# Designing a minibinder against a helix-turn-helix transcriptional regulator

The target is a helix-turn-helix transcriptional regulator from Streptosporangiales.

Target sequence: MLRALGHPVRLGIMRRLAARPETCACDFSDVFGLKQPTISQHLKVLREADLVTTRRRGNQICYSVHPDAILELTDTLGALAARPADATSRSGRTSGPGALDRVDRP

Starting binder: PSSSARYRALIERLERKMPRFRRALERLLSGGDPEEFINNLEEDFEEAERNGFSEDSPEYTLLTGLGIAVMEMKARS

A model of the two together, with the target as the first chain:
């Protein structure tokens, strides 16, 4: 079983951004103990997925959670919860094979 | 361009490829504890790797976004 080294870092980045208004690029390397090119690659992936947005602050690039992306993900989860195709029958009936053509009401 | 349809397509692809993720998501969507979904994310990342999703694929990155969205939903309820 293999673990990708990148997924804990990206979740950690997003947790930090959710807890703070923004975090600037130079701070991430110290927080995660990773080299700057590695952090920059993770931030690029998150930016290309629209999970973060950037703002220039002087000579730094600072990152924040993309608020529209989170709202759209939350809305998408709500729509998935309402899916008719995944709605299991709430009747609680176990089906018997071949038994159930009862639309012919007596 | 709205990302909502893209997110749905990615989640549905993950559900088709990743049975453990699909079950965890079904429990969340059926009213399960959001903290359980968040705590299961490490297994979801491992399952994604077993299914050949690269770390920089949109599907893999979406798992991170789902974690944060569920944390935000929990904080708002």
């Amino acid at each position: 079983m293999l673990r990708a080294l990148g997924h804990p870092v990206r979740l950690g980045i997003m947790r930090r951004l959710a807890a703070r208004p923004e975090t600037c690029a130079c701070d991430f390397s110290d927080v995660f103990g990773l080299k700057q090119p590695t952090i920059s690659q993770h931030l690029k992936v998150l930016r290309e997925a629209d999970l973060v947005t950037t703002r220039r602050r002087g000579n730094q690039i600072c990152y924040s959670v993309h608020p529209d992306a989170i709202l759209e993900l939350t809305d998408t989860l709500g729509a998935l919860a309402a899916r008719p195709a995944d709605a299991t029958s709430r009747s609680g009936r176990t089906s018997g094979p071949g038994a159930l053509d009862r639309v012919d009401r007596p | 361009p709205s990302s909502s349809a893209r997110y749905r397509a990615l989640i549905e692809r993950l559900e088709r490829k990743m049975p453990r993720f699909r079950r965890a998501l079904e429990r969340l969507l059926s009213g399960g504890d959001p903290e359980e979904f968040i705590n299961n994310l490490e297994e979801d990342f491992e399952e994604a790797e077993r299914n050949g999703f690269s770390e920089d694929s949109p599907e893999y990155t979406l798992l991170t976004g789902l974690g944060i969205a569920v944390m935000e939903m929990k904080a708002r309820s």

All structures and binding outcomes here are computed predictions, and none comes from an experiment.

## Step 1: L29E and M71I

L29E with M71I is predicted to be strongly unfavorable for binding. In the starting design, our first baseline, binder L29 on helix 2 rests against target L77, L80 and A81, while binder M71 on helix 4 lies against target R15. The variant cannot be placed reliably on the target. A carboxylate facing that nonpolar patch is a plausible cause, though M71I may contribute.

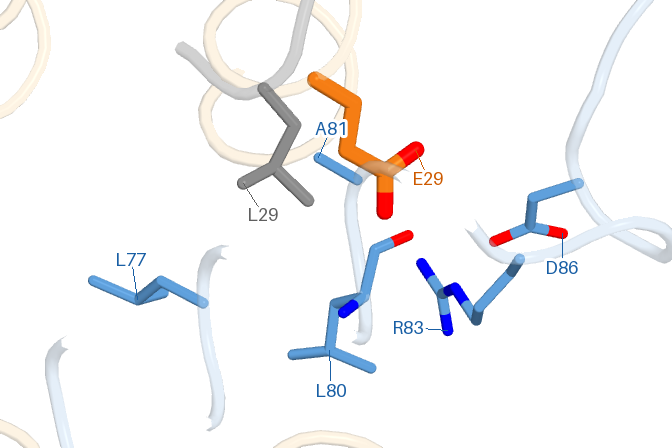
L29E, overlaid on the earlier pose near target L77, L80 and A81, with the old side chain gray, the new one orange and target residues blue. Dashes in these pictures mark polar contacts in a single prediction; only those that persist from model to model count as bonds in the text.

## Step 2: R8T and T64L

With R8T and T64L in place, predicted binding rises. On binder helix 4, T64 contacts target R10, L11 and M14; leucine gives up L11 but reaches L46 and L51, apparently filling a hydrophobic site more fully. On helix 1, R8T loses contact with target L80 and only grazes T76, but removes a positive charge near target R83. Binder E35 and E49 also gain salt bridges to target R15 and R3, respectively. Either mutation could account for the gain, and both enter the baseline.

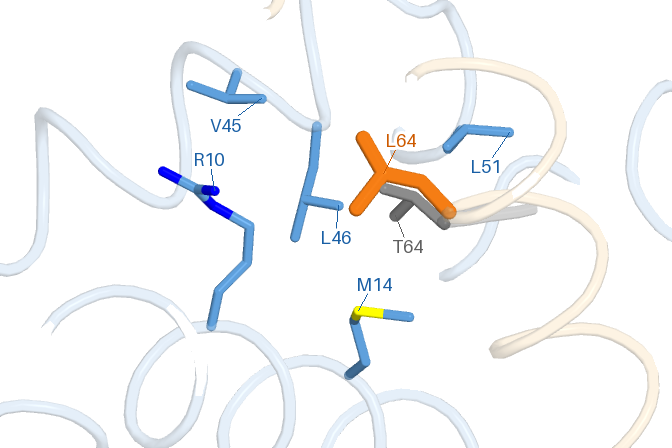
T64L among target R10, M14, L46 and L51, with the old binder overlaid on the new pose.

## Step 3: L29M and E42D

In the L29M/E42D variant, the binder's modelled hold on the target is weaker, so the baseline stands. Binder M29 meets the same target residues as leucine, though its flexible chain may fit them less snugly. On helix 3, the shorter D42 loses glutamate's contact with target L11 and just brushes H7. The salt bridges to target R15 and R3 also disappear.

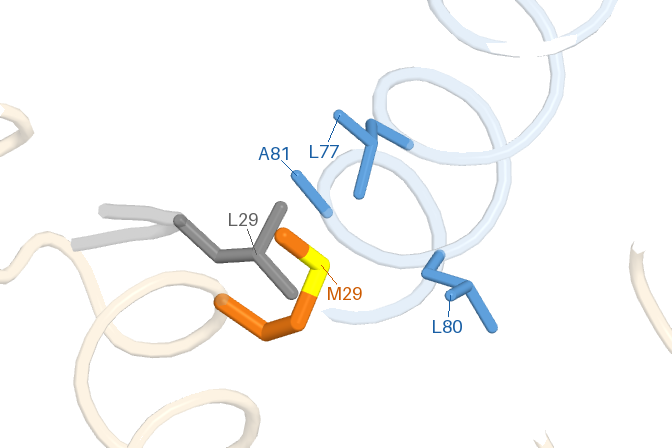
L29M beside target L77, L80 and A81.

## Step 4: S4R and E42V

Compared with the baseline, S4R with E42V produces much looser predicted binding. Beforehand, binder S4 on helix 1 hydrogen-bonds to target T76, and binder E42 lies against target L11. The variant yields no trustworthy complex, so contacts cannot tell us which mutation matters. The pair is set aside.

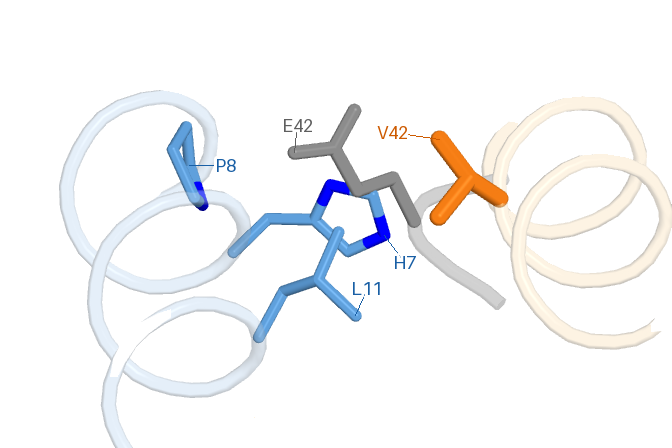
E42V near target H7, P8 and L11.

## Step 5: L29V, I38W and F45Q

Per the model, combining L29V, I38W and F45Q probably lowers affinity sharply. The smaller binder V29 retains target A81 but no longer reaches L77 or L80. On binder helix 3, W38 leans on target R15 and hydrogen-bonds to it through the backbone, where isoleucine hardly made contact. Binder Q45 keeps phenylalanine's contact with target H7, adding a hydrogen bond there and a contact with L11. These additions seemingly cannot offset the loss of hydrophobic bulk at 29 and 45, and none of the mutations is kept.

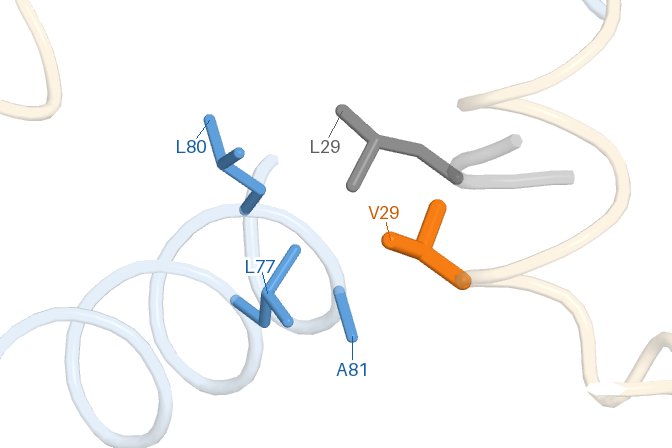
L29V beside target L77, L80 and A81.

## Step 6: E46T and L66A

Next to the baseline, the E46T/L66A variant is predicted to bind far worse and is dropped. Binder E46 on helix 3 only skims target H7, whereas binder L66 on helix 4 sits against target L77. No dependable pose emerges for the variant. Alanine may leave a gap in the hydrophobic packing, although threonine, a poorer helix former than glutamate, could also carry a cost.

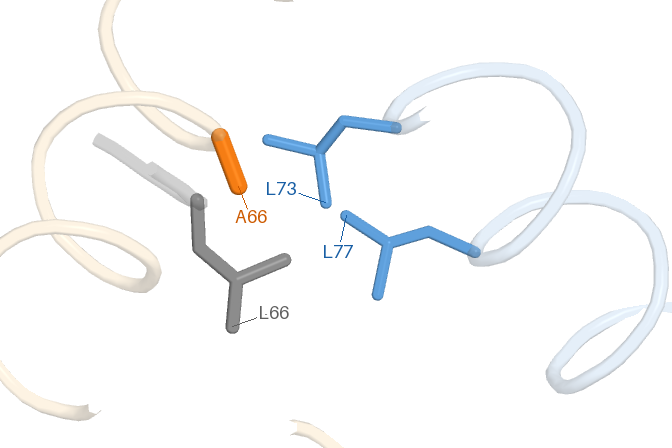
L66A near target L73 and L77.

## Step 7: T61I and L64T

T61I with L64T is computed to be unfavorable for binding. On binder helix 4, I61 adds target V45 to threonine's contact with A49. However, restoring binder T64 keeps only target M14, surrendering R10, L46 and L51, and the salt bridges to target R15 and R3 vanish. This suggests that leucine's reach matters, and the baseline retains T61 and L64.

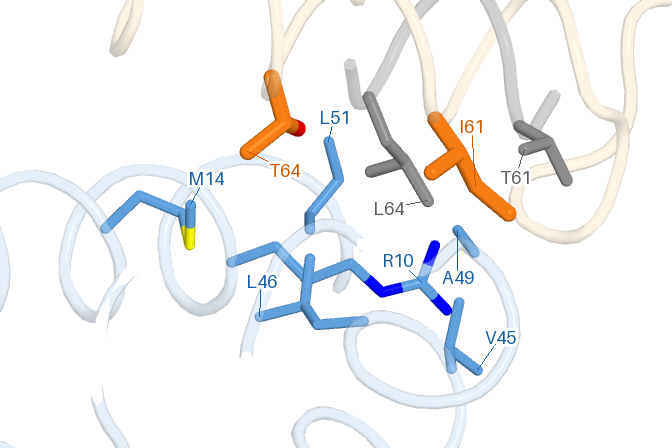
L64T and T61I among target R10, M14, V45, L46, A49 and L51.

## Step 8: E35M and A69K

With E35M and A69K in place, modelled binding falls. On binder helix 3, methionine cannot replace the salt bridge from E35 to target R15 and finds no lasting partner. On helix 4, K69 turns alanine's faint contacts with target I70, L73, T74 and L77 into firm ones and hydrogen-bonds to T74. The lost bridge, or the cost of placing charge among nonpolar residues, may outweigh those gains. Neither mutation is kept.

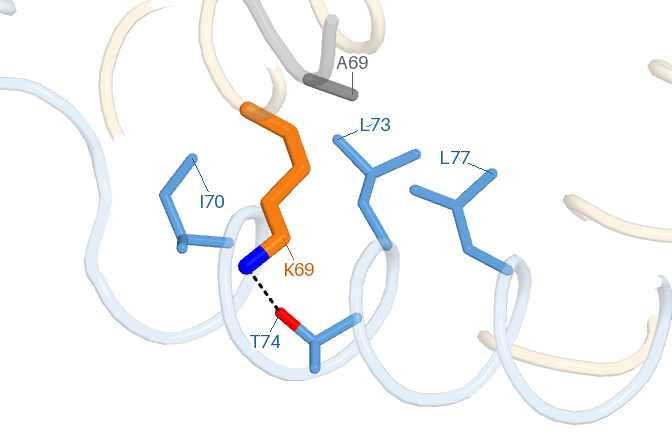
A69K against target I70, L73, T74 and L77.

## Step 9: L64E and G65Y

In the L64E/G65Y variant, the binder's predicted hold is far weaker, leaving the baseline unchanged. Binder L64 occupies the site lined by target M14, L46 and L51, and neighboring G65 lightly touches target L51, I70 and L73. With no reliable new complex, we can only infer that glutamate resists burial, that tyrosine lacks room, or both.

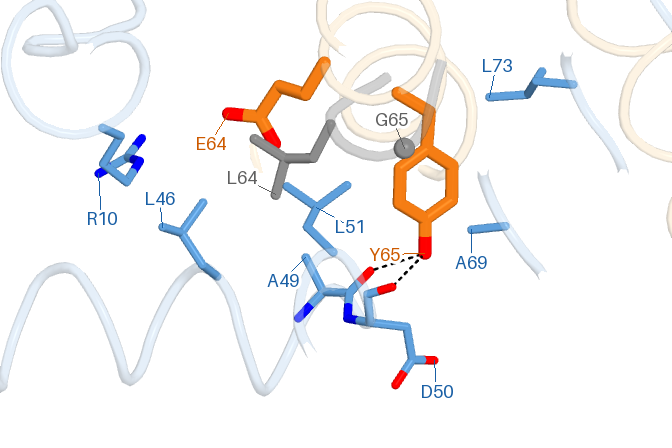
L64E and G65Y near target R10, L46, L51 and L73.

## Step 10: F45S and G65D

Relative to the baseline, F45S with G65D produces much looser computed binding and is discarded. Serine removes the binder's aromatic ring from target H7, while aspartate adds bulk and charge where binder G65 approaches target L51, I70 and L73. Either could explain why the variant has no well-defined placement.

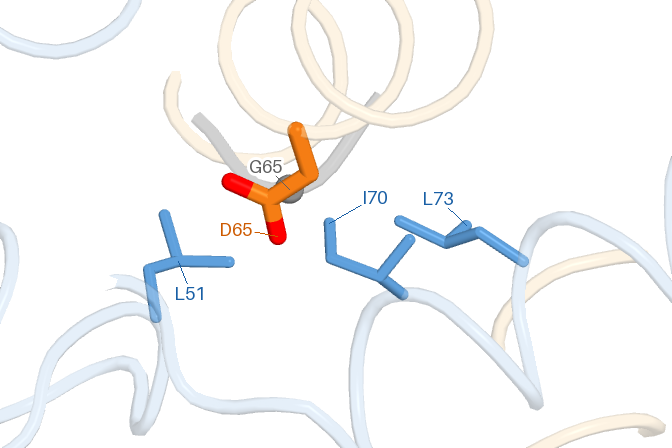
G65D facing target L51, I70 and L73.

## Step 11: N39D and T61W

The model suggests that N39D with T61W probably lowers affinity. Binder N39 on helix 3 grazes target R15, yet D39 makes no stable contact despite its complementary charge. Binder W61 loses threonine's contact with target A49 and merely brushes L51, perhaps because the ring is too large to settle there. The baseline stays.

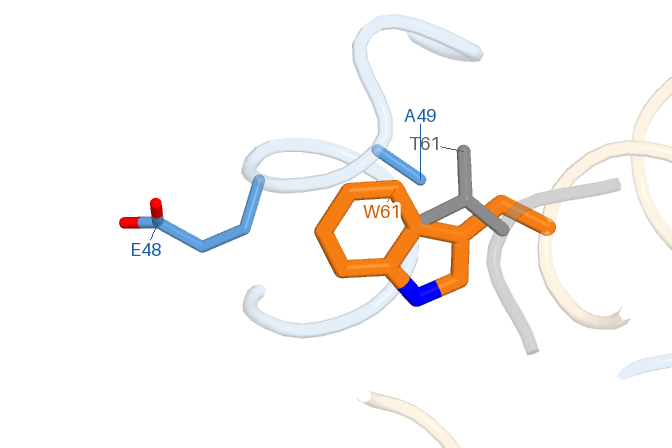
T61W near target E48 and A49.

## Step 12: G67S and M73K

Against the baseline, the G67S/M73K variant is expected to bind far worse and is not retained. On binder helix 4, G67S exchanges a marginal contact with target M14 for one with L11. Binder M73 rests on target T74, whereas K73 has no consistent partner, possibly because its charged tip prefers water. Binder L41 also loses target L11, and the bridge to target R15 breaks.

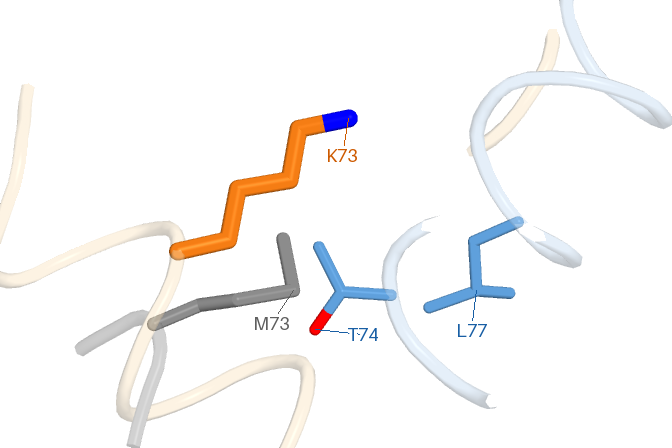
M73K near target T74 and L77.

## Step 13: E42D, E49A and L66F

Together, E42D, E49A and L66F are predicted to be highly unfavorable for binding. Binder F66 extends leucine's contact with target L77 to L73 and T76. But binder D42 again loses target L11, and A49 on helix 3 forfeits glutamate's salt bridge to target R3 and hydrogen bond to H7. These losses may dominate, or the ring may crowd the interface. None carries forward.

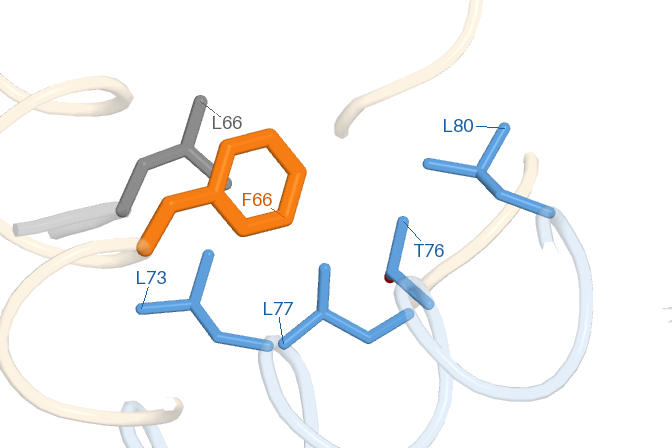
L66F among target L73, T76, L77 and L80.

## Step 14: Y7R and I68L

With Y7R and I68L in place, computed binding rises. On binder helix 1, Y7 lies against target E72, L73 and T76. Arginine keeps the first two contacts and adds a salt bridge to E72, a plausible source of the gain. On helix 4, L68 retains isoleucine's contacts with target M14, V65 and I70 but loses L51; any benefit might come from leucine's greater helix propensity. Both mutations join the baseline.

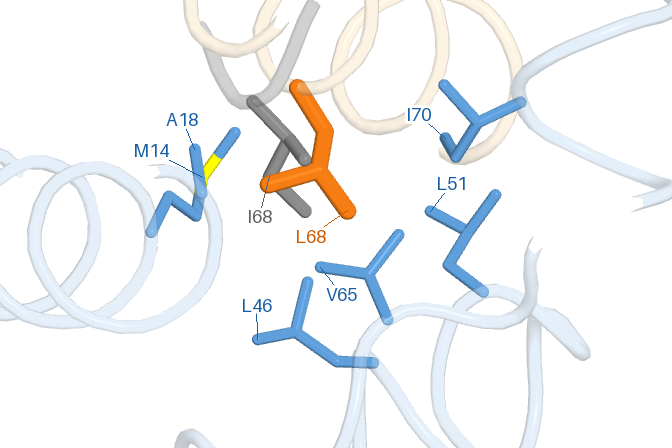
I68L among target M14, L51, V65 and I70.

## Step 15: R7A, N39Q and E42K

In the R7A/N39Q/E42K variant, the modelled hold on the target is much weaker. In the baseline, binder R7 pairs with target E72, binder N39 hydrogen-bonds to target R15, and binder E42 touches target P8. The variant's position is uncertain. Removing the salt bridge and adding lysine near an arginine-bearing target helix are both possible causes, and all three mutations are dropped.

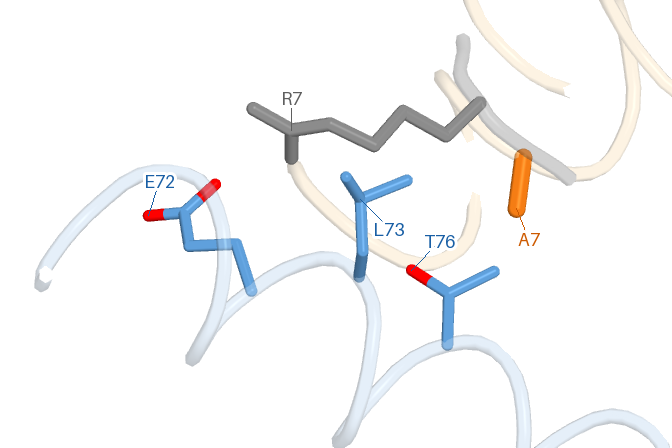
R7A, overlaid on the earlier pose near target E72, L73 and T76.

## Step 16: S30R and G65I

Compared with the baseline, S30R with G65I produces far looser predicted binding and is set aside. Binder S30 on helix 2 has no persistent target contact, while G65 sits close to target L51 and L73. Again no credible complex forms. Tyrosine, aspartate and isoleucine at 65 all accompany large losses, suggesting a lack of space, although none is tested alone.

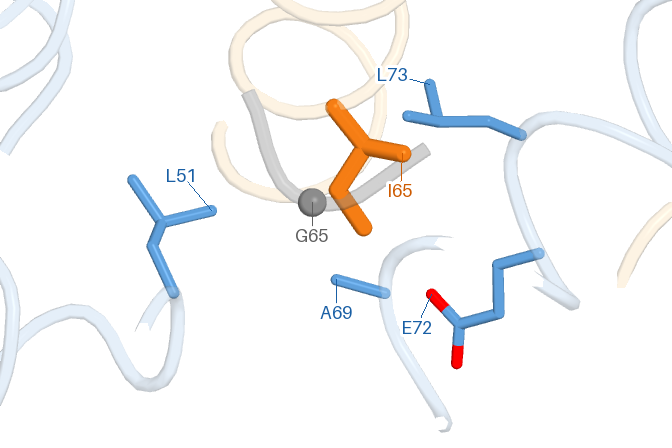
G65I near target L51, A69, E72 and L73.

## Step 17: L64T and L68I

Per the model, L64T with L68I probably lowers affinity greatly, so both leucines stay. Binder L64 contacts target R10, M14 and L46, and binder L68 contacts target M14, V65 and I70; the variant gives no convincing pose. Its beta-branched side chains may suit this helix less well. Still, both occur in the starting design, and the contacts do not explain so large a loss.

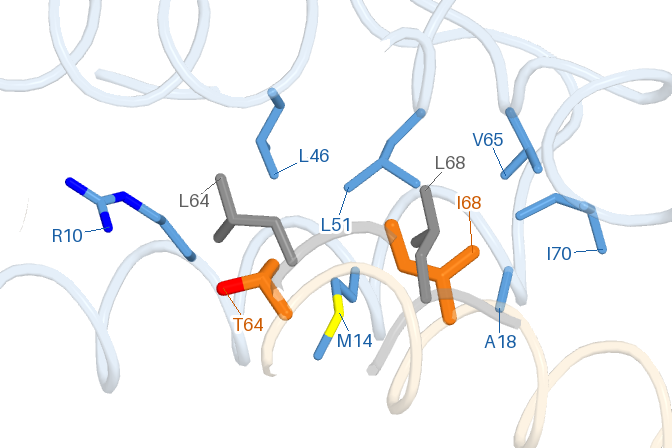
L68I and L64T among target R10, M14, L46, V65 and I70.

## Step 18: S4R, E42P and E72H

Next to the baseline, the S4R/E42P/E72H variant is predicted to bind better, and all three mutations are kept. Binder R4 replaces serine's slight contact with target T76 with a salt bridge to D75 and packing against A79. Binder P42 meets target L11 where glutamate met P8. Binder H72 keeps target I70 but loses A18 and V65. The new bridge may help, but S4R also appears in the large loss of step 4, so the gain belongs to the combination.

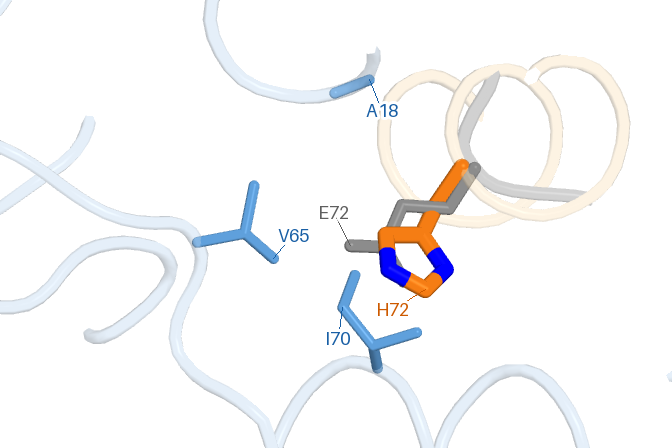
E72H near target A18, V65 and I70.

## The resulting design

The best design carries S4R, Y7R, R8T, E42P, T64L, I68L and E72H. It is predicted to bind far better than the start, with a confidently modelled interface.

Final binder: PSSRARRTALIERLERKMPRFRRALERLLSGGDPEEFINNLPEDFEEAERNGFSEDSPEYTLLLGLGLAVMHMKARS

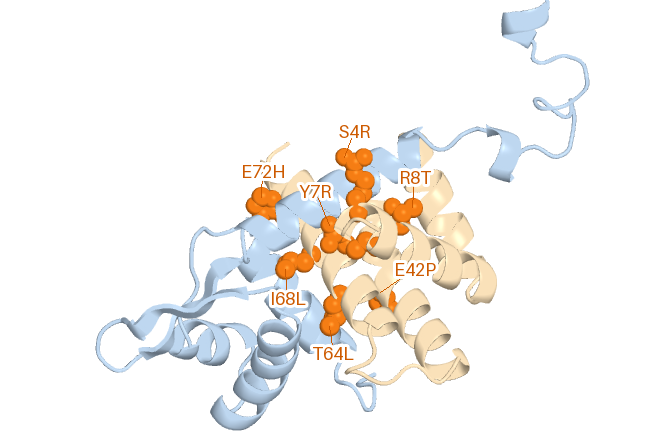
The final complex, with the target pale blue, the binder pale orange and side chains that differ from the start as orange spheres.

## What this target wants from a binder

Because mutations always come in groups here, single-position preferences are inferences. The predictions favor a hydrophobic face on binder helix 4, with L64 and L68 covering target M14, L46, L51, V65 and I70. Binder T61, L66 and M73 extend this face to target A49, L77 and T74, respectively. Binder L29 covers target L77, L80 and A81, while binder L41, P42 and F45 gather around target L11.

Around this core, the predictions favor complementary charges and hydrogen bonds. Binder R4 and R7 pair with target D75 and E72. The target's arginines meet binder glutamates: E12 and E15 at R83, E35 at R15, and E55 at R10. Binder N39 and E49 hydrogen-bond to target R15 and H7.

The predictions argue against replacing binder G65, shrinking the leucines at 29, 64 or 66, putting a bulky ring at 61, introducing charge at 29, 64, 69 or 73, and removing the glutamates at 35 or 49.